# Fitting a minibinder to the sheet of LolB

A lysine juts from a beta strand of our target, offering a binder both a charged tip to pair with and a long hydrocarbon stem to lean on. Nearby lie a phenylalanine, several arginines and a nonpolar loop. The target is the outer-membrane lipoprotein LolB from Undibacterium, and the binder is a helical miniprotein of 76 residues.

Target sequence: MPSIFSRPLPSMMAVIFCAISLSGCQSLSPVAHVQKNINQTAEQSDAFSCSGKLFIRYNIQGKPQQFPGRFDWSQQKDKLEIQIYSPVGQTIARVTEQPEQASLEQPGKPAIVSANLDQLLEEVLRYPLPASGMKGWLQGKIKNADGQFILLNPEDQSLEQSGWKLRFASWYAAGKPKRIDISGYTEQAGEVIIQIVLEAED

Starting binder: MDLEKVIDKAAKKVGANTDSKLYKLLKEYHLDIMPGPYGVQVLESAYEMIEDPELKKFLKKLKKEYKKEVEKERNQ

Predicted starting complex, target first:
């Protein structure tokens, strides 16, 4: 059949060598790099900040409760500061954690002080929140079995961390989480549902 | 349905300054966290926790008008 005689191209020197080459190959490499990020351990970040919207649903003695808010999150190696506002920007609370102290301040009320953030929040709320986990989740990171941070690929995905169900439901173009839904059953407050929408920029 | 246009229209009908910081923050919260035809009534119940009577009064008016505007858009 003449197909075996399809014209082997004579070597056309002059045309040879247009830089035809380059565009097609690169599409495969970017896909491979994205997949590698799923399994890479992430370096621990010394500084991170974000702002966002927060809505918590829970139960007190069987009665449904809601907390609508906005927050500013400023995280450093040795310090965490969380400013909490109403949906229209009224100051509600400030939470600070340092290596051996955590505090909550509210307008017109005495400060509440505890040894660390987890202890502080459980004393104030009377039910656990996954605040330690949020330090990574707000960055698109989770911890593996060895306690190391892993950077997530920026896609709609669900997983479980320390008894909490997570859905990273949407992402900004730069791989920053946009919508994070968190839920967990607690003995003190029943099902706790936390909805977070991060701002695009600090 | 363009919920941003619908809520802006409802807000203007109840006399809100849609360029105000307060309204813009409220709209942004609604569209991000509780988008939908009844999202304002969820915001109204959440604001009862913060105890601001002027905001409560405004949200009640906005809720009522927003429901009307959403219904108009559905019938188009």
């Amino acid at each position: 059949m003449p197909s075996i005689f399809s014209r082997p191209l004579p070597s056309m020197m002059a045309v040879i060598f247009c830089a035809i080459s380059l565009s097609g190959c690169q599409s495969l490499s970017p896909v491979a790099h994205v997949q590698k990020n799923i399994n890479q351990t992430a370096e621990q970040s010394d500084a991170f900040s974000c702002s966002g919207k927060l809505f918590i649903r829970y139960n007190i003695q069987g009665k449904p409760q809601q907390f609508p808010g906005r927050f500013d999150w400023s995280q450093q190696k040795d310090k965490l500061e969380i400013q909490i506002y109403s949906p229209v920007g009224q100051t509600i609370a400030r939470v600070t954690e340092q290596p051996e102290q955590a505090s909550l301040e509210q307008p017109g009320k005495p400060a509440i002080v505890s040894a660390n953030l987890d202890q502080l929040l459980e004393e104030v709320l009377r039910y656990p929140l996954p605040a330690s986990g949020m330090k990574g989740w707000l960055q698109g990171k989770i911890k593996n079995a060895d306690g190391q941070f892993i950077l997530l690929n920026p896609e709609d995905q669900s997983l479980e961390q320390s008894g909490w169900k997570l859905r990273f439901a949407s992402w900004y173009a730069a791989g920053k989480p946009k919508r994070i839904d968190i839920s967990g059953y607690t003995e003190q407050a029943g099902e706790v549902i936390i909805q977070i929408v991060l701002e695009a920029e600090d | 349905m363009d919920l941003e246009k619908v809520i802006d229209k409802a807000a203007k009908k109840v006399g809100a300054n849609t360029d105000s910081k307060l309204y813009k923050l409220l709209k942004e919260y609604h569209l991000d966290i509780m988008p939908g035809p009844y999202g304002v009534q969820v915001l109204e119940s959440a604001y009862e926790m913060i105890e601001d009577p002027e905001l409560k009064k405004f949200l009640k008016k906005l809720k009522k008008e927003y429901k009307k505007e959403v219904e108009k858009e559905r019938n188009q």

Every structure and every effect on binding here comes from computation, and none has been measured.

That lysine is LolB's K53. At the start, E28, Y29, D32 and I33 from the binder's helix 2 gather around it, while L22, L25 and L26 from the same helix meet the target's loop residue V88. Helix 3 lies along LolB's Q66, F67 and P68. Each step makes swaps in the best design so far, called the reference, and is compared with it. Swaps are always in the binder.

Step 1. Q: What does L25F/Y29S do in helix 2? A: It gives a far poorer predicted binder, with no reliable placement on the target. In the reference, L25 touches LolB's R70 and V88. Y29 nestles among the target's K53, P68, G69, R70 and P87 and hydrogen-bonds to the backbone of L54 and G69. Serine is probably too short to do this, though the bulkier phenylalanine may share the blame.

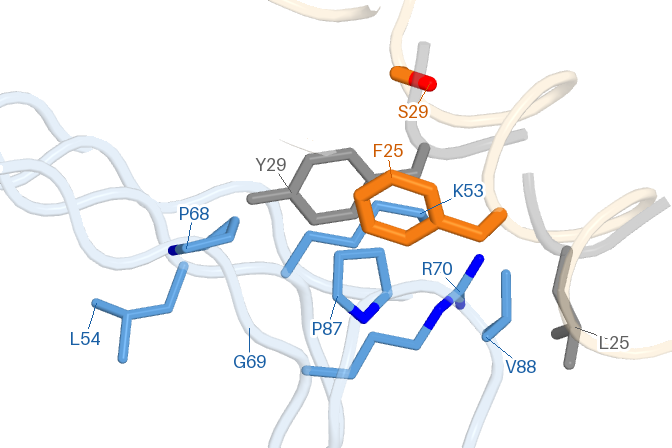
Y29S and L25F, overlaid on the earlier pose near target K53, P68, R70 and V88, with old side chains gray, new ones orange and target residues blue. Each close-up shows one of several predicted models, with close polar atoms joined by dashes; the text goes by what most predictions agree on, which may be fewer bonds.

Step 2. Q: How does Y29H/M49L fare? A: The pair is expected to hurt badly, and the binding position becomes uncertain. Histidine keeps a ring but lacks tyrosine's reach toward the target backbone. In helix 3, branched leucine replaces a flexible methionine that rests against LolB's F67 and P68. Either change could spoil the fit.

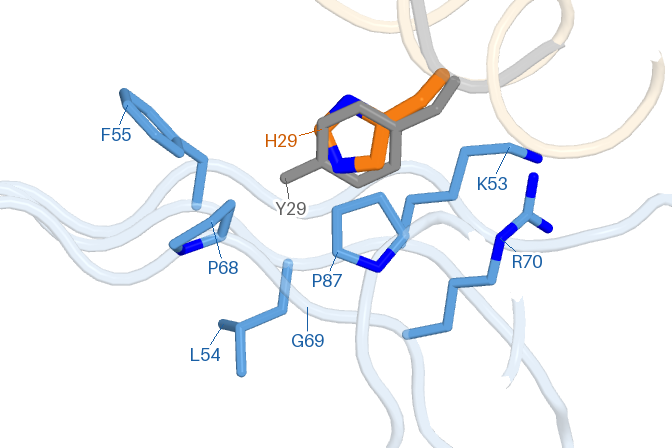
Y29H, overlaid on the earlier pose among target K53, L54, P68 and G69.

Step 3. Q: What about two histidines, E28H/S45H? A: This is a much poorer predicted binder, without a dependable docked structure. The binder's E28 forms salt bridges with LolB's K53 and R70, which a mostly neutral histidine is unlikely to keep. S45, in helix 3, hydrogen-bonds to the target's Q66, and a ring may crowd that spot.

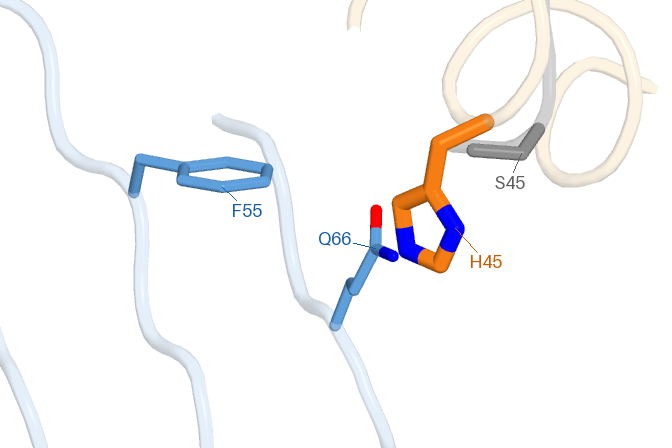
S45H, overlaid on the earlier pose beside target F55 and Q66.

Step 4. Q: And two amides, E28Q/Y29N? A: They are expected to hurt greatly, and no trustworthy complex emerges. Glutamine has glutamate's shape but offers no charge to LolB's K53 and R70. Asparagine can hydrogen-bond, but it probably cannot cover the surface that tyrosine does around the target's P68 and G69.

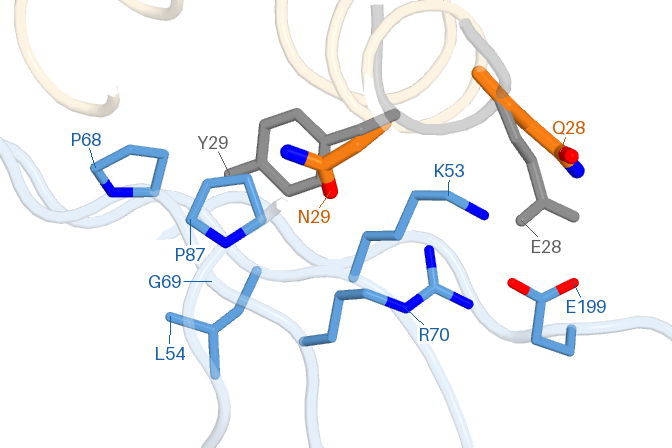
Y29N and E28Q with target K53, P68, G69, R70 and E199.

Step 5. Q: What happens with the larger side chains of Y29W/A46L? A: The result is a far poorer predicted binder that cannot be placed with confidence. Tryptophan is aromatic, but it is wider than tyrosine and has no hydroxyl for LolB's backbone. A46, in helix 3, only grazes the target's P68, and leucine may need more room than is available.

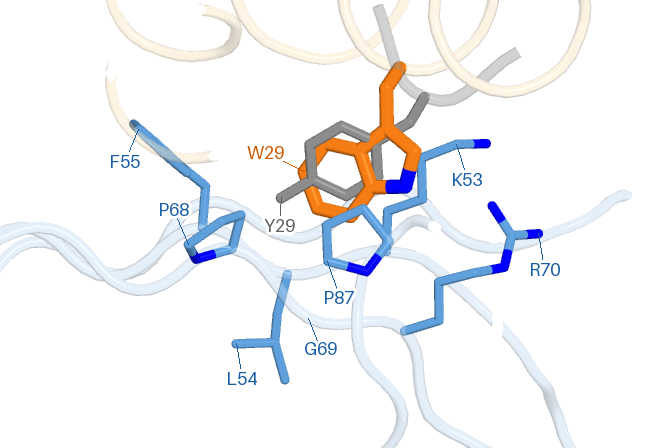
Y29W among target K53, L54, F55, G69 and P87.

Step 6. Q: Where does L26K/A46G lead? A: To a much poorer predicted binder, with its docking unresolved. Lysine puts a charge where L26 makes a nonpolar contact with LolB's V88. Glycine removes the methyl group near the target's P68 and tends to loosen helices, so both swaps are plausible causes.

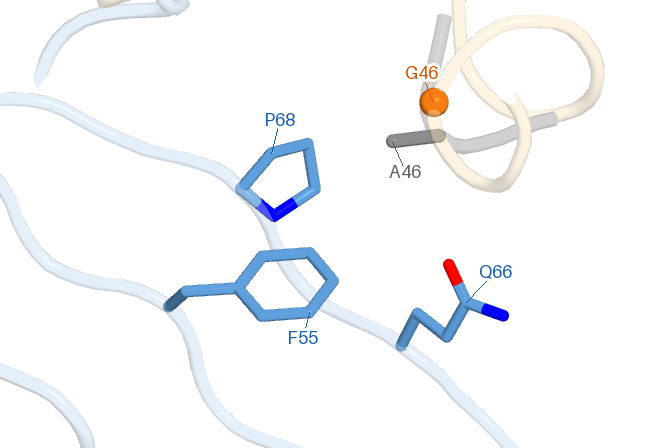
A46G, overlaid on the earlier pose near target F55, Q66 and P68.

Step 7. Q: What is the effect of E28Y/M49T? A: It is expected to hurt severely, leaving no credible binding arrangement. Tyrosine cannot replace the charge that E28 presents to LolB's K53 and R70. Threonine is shorter and more polar than methionine, and may fall short of the target's F67 and P68.

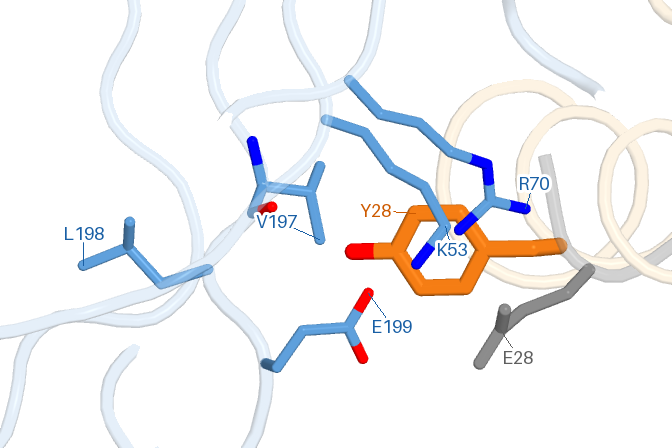
E28Y, overlaid on the earlier pose by target K53, R70 and E199.

Step 8. Q: How does L25Y/Y47M compare? A: It is a poorer predicted binder. Y25 keeps the backbone hydrogen bond to LolB's R70 but now lies against V88 and G89, no longer leaning on the arginine. The binder shifts, bringing its V42, A46 and I50 onto the target's F55, P87 and V88, respectively, apparently without making up the difference. Position 47, in helix 3, has no lasting contact before or after, which makes the tyrosine the likelier cause.

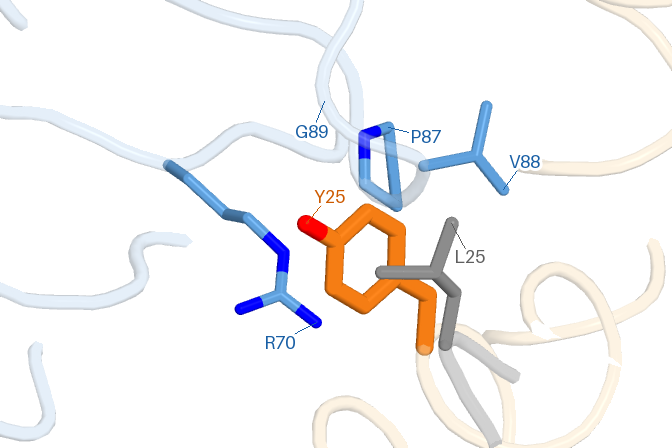
L25Y near target R70, V88 and G89, with the old binder overlaid on the new pose.

Step 9. Q: What follows from changing helix 2's charge with E28Q/D32R? A: This is expected to hurt a great deal, and the binder finds no convincing position. Both original acids pair with LolB's K53, and D32 also touches the target's V197. Removing them and adding a positive charge probably turns attraction into repulsion. The starting design remains the reference.

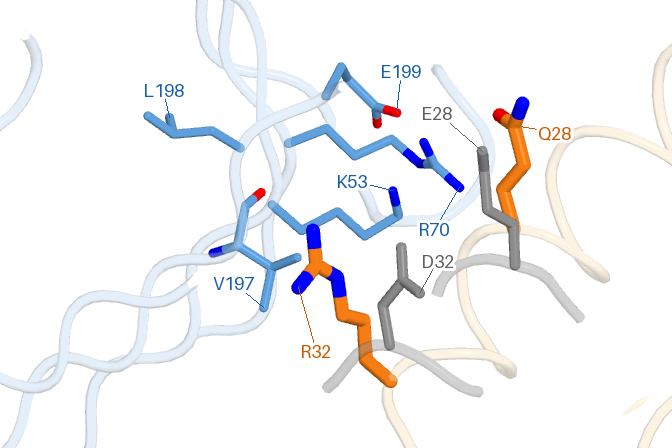
D32R and E28Q, overlaid on the earlier pose facing target K53, R70 and V197.

Step 10. Q: What comes of Q41H/E51D, in helix 3 and the loop after it? A: A better predicted binder, which becomes the reference. Neither position holds a stable contact with LolB before or after. Elsewhere, the binder's V42 settles against the target's F55, while S45 loses its hydrogen bond to LolB's Q66 and M49 leaves LolB's P68. These contacts do not clearly explain the gain.

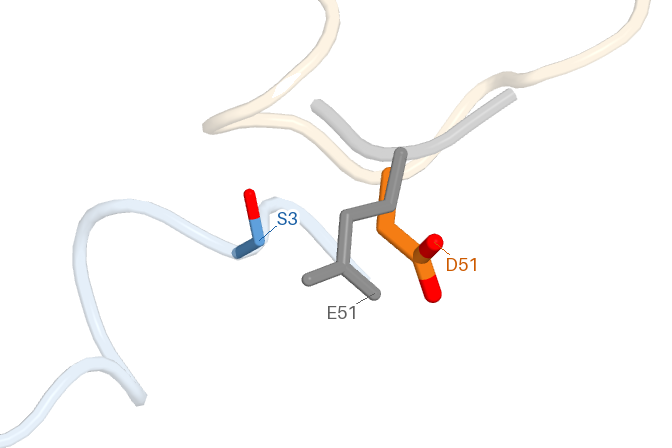
E51D and target S3, with the old binder overlaid on the new pose.

Step 11. Q: How does I33Y/Y47R turn out? A: It makes a far poorer predicted binder. I33, in helix 2, sits against LolB's K53, F55 and V197. Tyrosine keeps these neighbours and hydrogen-bonds to the target backbone at K53, L54 and Q195, but a backbone bond to the target's R179 disappears. R47 gives up the contact that Y47 now has with LolB's P87, the binder moves, and its M34 leaves the target's F55. New hydrogen bonds may not repay a disturbed fit.

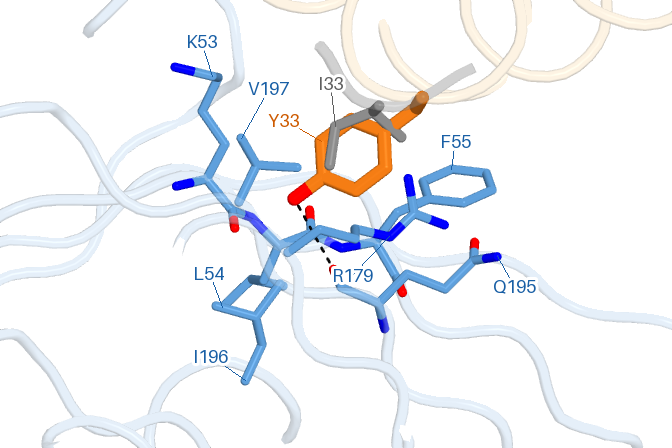
I33Y among target K53, L54, F55, R179, Q195 and V197.

Step 12. Q: What about Y29D/Y47F? A: These swaps are expected to hurt heavily, and the modelled complex is unreliable. Phenylalanine retains the ring that meets LolB's P87, so suspicion falls mainly on aspartate. An acid near the target's K53 and R70 sounds attractive, but it lacks tyrosine's broad surface and length.

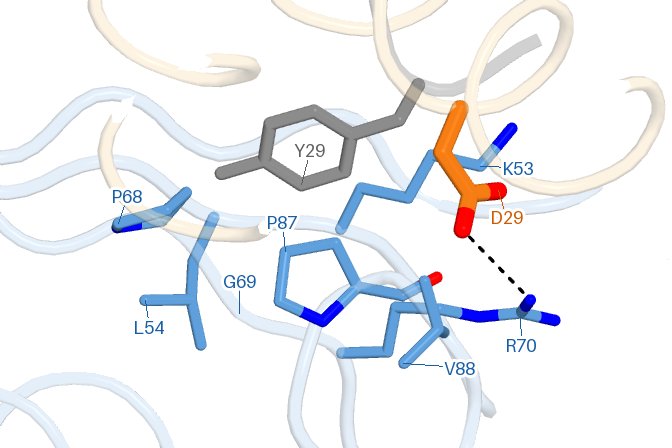
Y29D with target K53, L54, G69, R70 and P87.

Step 13. Q: What does S45A/K61Q do, in helices 3 and 4? A: It yields a far better predicted binder, and both swaps pass into the new reference. S45 by now only brushes LolB's Q66, whereas alanine fits against both Q66 and P68. The binder shifts: I33 and P35 gain backbone hydrogen bonds to the target's Q195 and R179, respectively, and Y38 meets the target's I193. In exchange, E28 loses its salt bridge to LolB's K53, and I33 lets go of LolB's F55 and R179. Position 61 has no regular target contact, so a small, nonpolar, helix-friendly residue at 45 is the likelier explanation, though it is not tested alone.

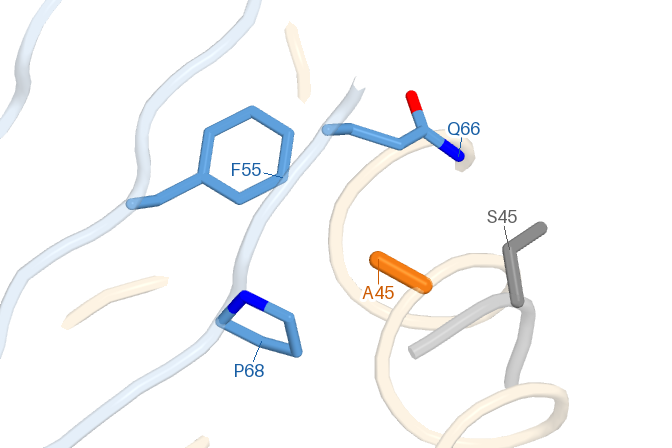
S45A beside target F55, Q66 and P68, with the old binder overlaid on the new pose.

Step 14. Q: How does L26Y/P35T fare? A: It is expected to hurt a lot. Y26 reaches LolB's P87 as well as V88, and T35 still hydrogen-bonds to the target's R179. However, L25 stops leaning on LolB's R70, and I33 trades its backbone bond to LolB's Q195 for one to R179. The larger ring may displace helix 2, or losing proline may slacken the loop that follows it.

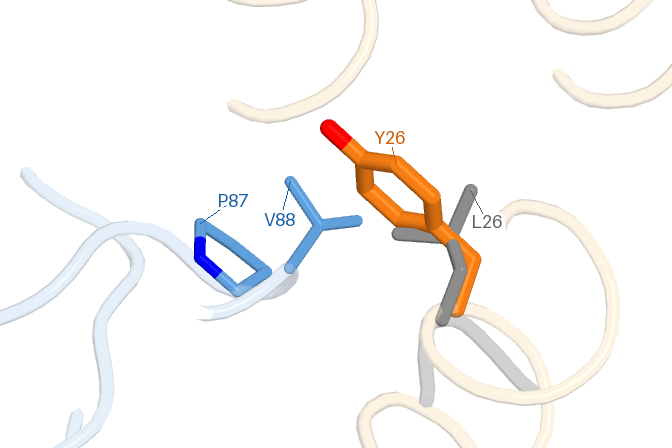
L26Y next to target P87 and V88.

Step 15. Q: What happens with L25F/D32E? A: The design is a much poorer predicted binder. F25 loses leucine's contact with LolB's V88 and its backbone bond to R70, while the longer E32 pairs with the target's K178 instead of K53. The binder's L26 also leaves LolB's V88, and Y29 no longer rests on LolB's G69 and P87. Despite new contacts elsewhere, keeping the chemical class seems insufficient when size changes.

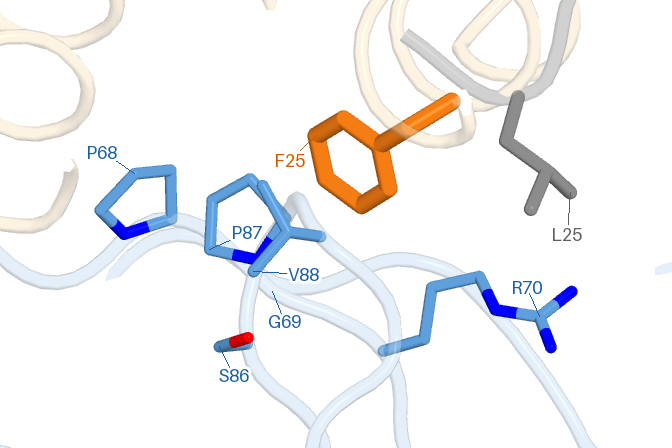
L25F among target G69, R70, P87 and V88.

Step 16. Q: And L22I/E28W, both in helix 2? A: This pair is expected to hurt sharply, with no well-defined bound position. Isoleucine reshapes the contact with LolB's V88 and suits helices less than leucine does. Tryptophan removes the acid that still pairs with the target's R70, which is plausibly the larger cost.

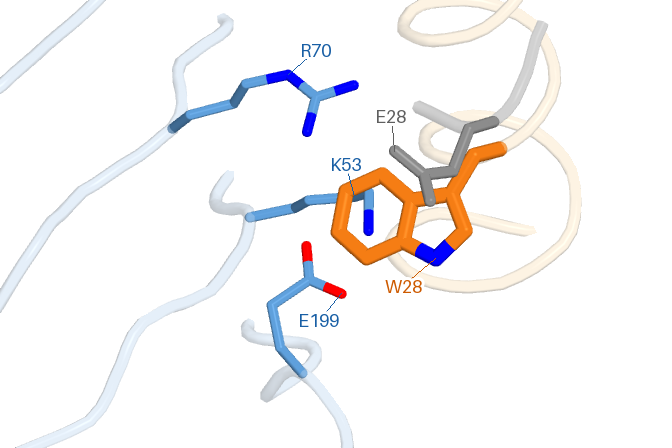
E28W, overlaid on the earlier pose near target K53, R70 and E199.

Step 17. Q: What is the effect of Y38W/E44D? A: Predicted binding is about the same, so the reference stands. In the loop before helix 3, tryptophan keeps tyrosine's contact with LolB's I193 and also reaches R57. Either acid at helix position 44 merely skims the target's Q66. This part of the interface appears to tolerate similar residues.

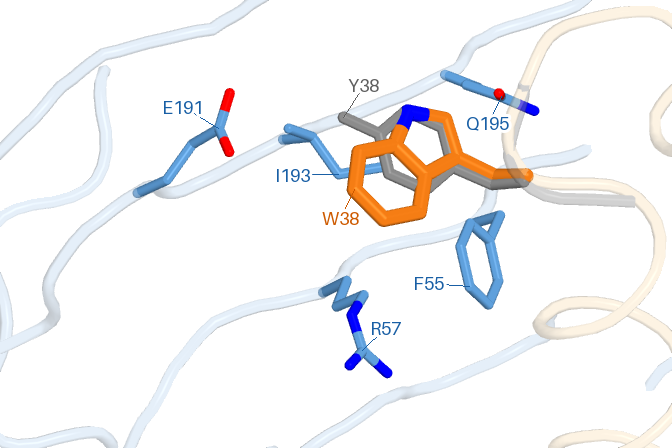
Y38W near target F55, R57 and I193.

Step 18. Q: How does L22S/H41E compare? A: It is expected neither to help nor to hurt appreciably, and it is not kept. Serine still touches LolB's V88. H41 lies against the target's F55 and R57, while glutamate gives up F55 and forms a salt bridge with R57. The binder's M49 also picks up LolB's I92. Gains and losses may cancel, or each may be small.

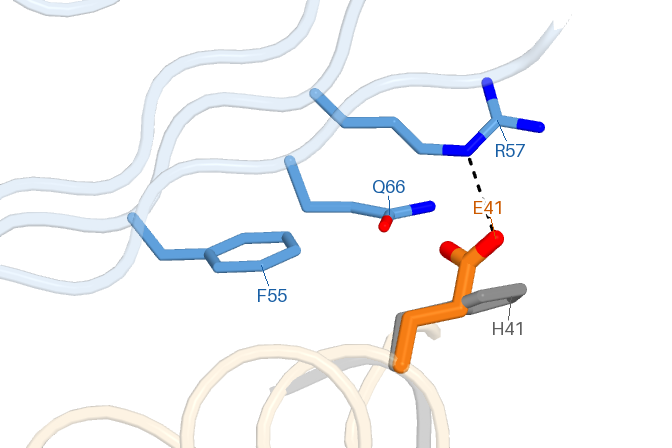
H41E with target F55, R57 and Q66.

The best design overall is the reference from step 13. It carries Q41H/S45A/E51D/K61Q and is a far better predicted binder than the start, with a confidently modelled interface.

Final binder: MDLEKVIDKAAKKVGANTDSKLYKLLKEYHLDIMPGPYGVHVLEAAYEMIDDPELKKFLKQLKKEYKKEVEKERNQ

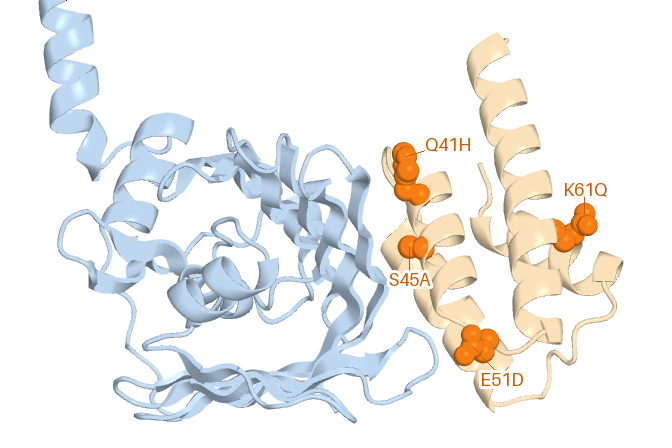
The whole final complex, with the target pale blue, the binder pale orange and the side chains changed by Q41H/S45A/E51D/K61Q as orange spheres.

So what does LolB want from a binder? Because the swaps come in pairs, lessons about single positions are inferences. In helix 2, the predictions favor tyrosine at 29, with its ring against the sheet and its hydroxyl within reach of the target backbone. They favor glutamate at 28 and aspartate at 32, facing LolB's R70 and K53, along with leucines at 25 and 26 against LolB's V88 and isoleucine at 33 beside LolB's K53.

Further along, they favor keeping proline at 35 near the target's R179, a small alanine at 45 against the target's Q66 and P68, and methionine at 49 over the target's F67. Binder positions 22, 38, 41 and 44 appear to allow some variety. The changes to avoid are replacing Y29, removing the acids at 28 and 32, and putting aromatic rings at 25, 26 or 33, even when they appear to add contacts.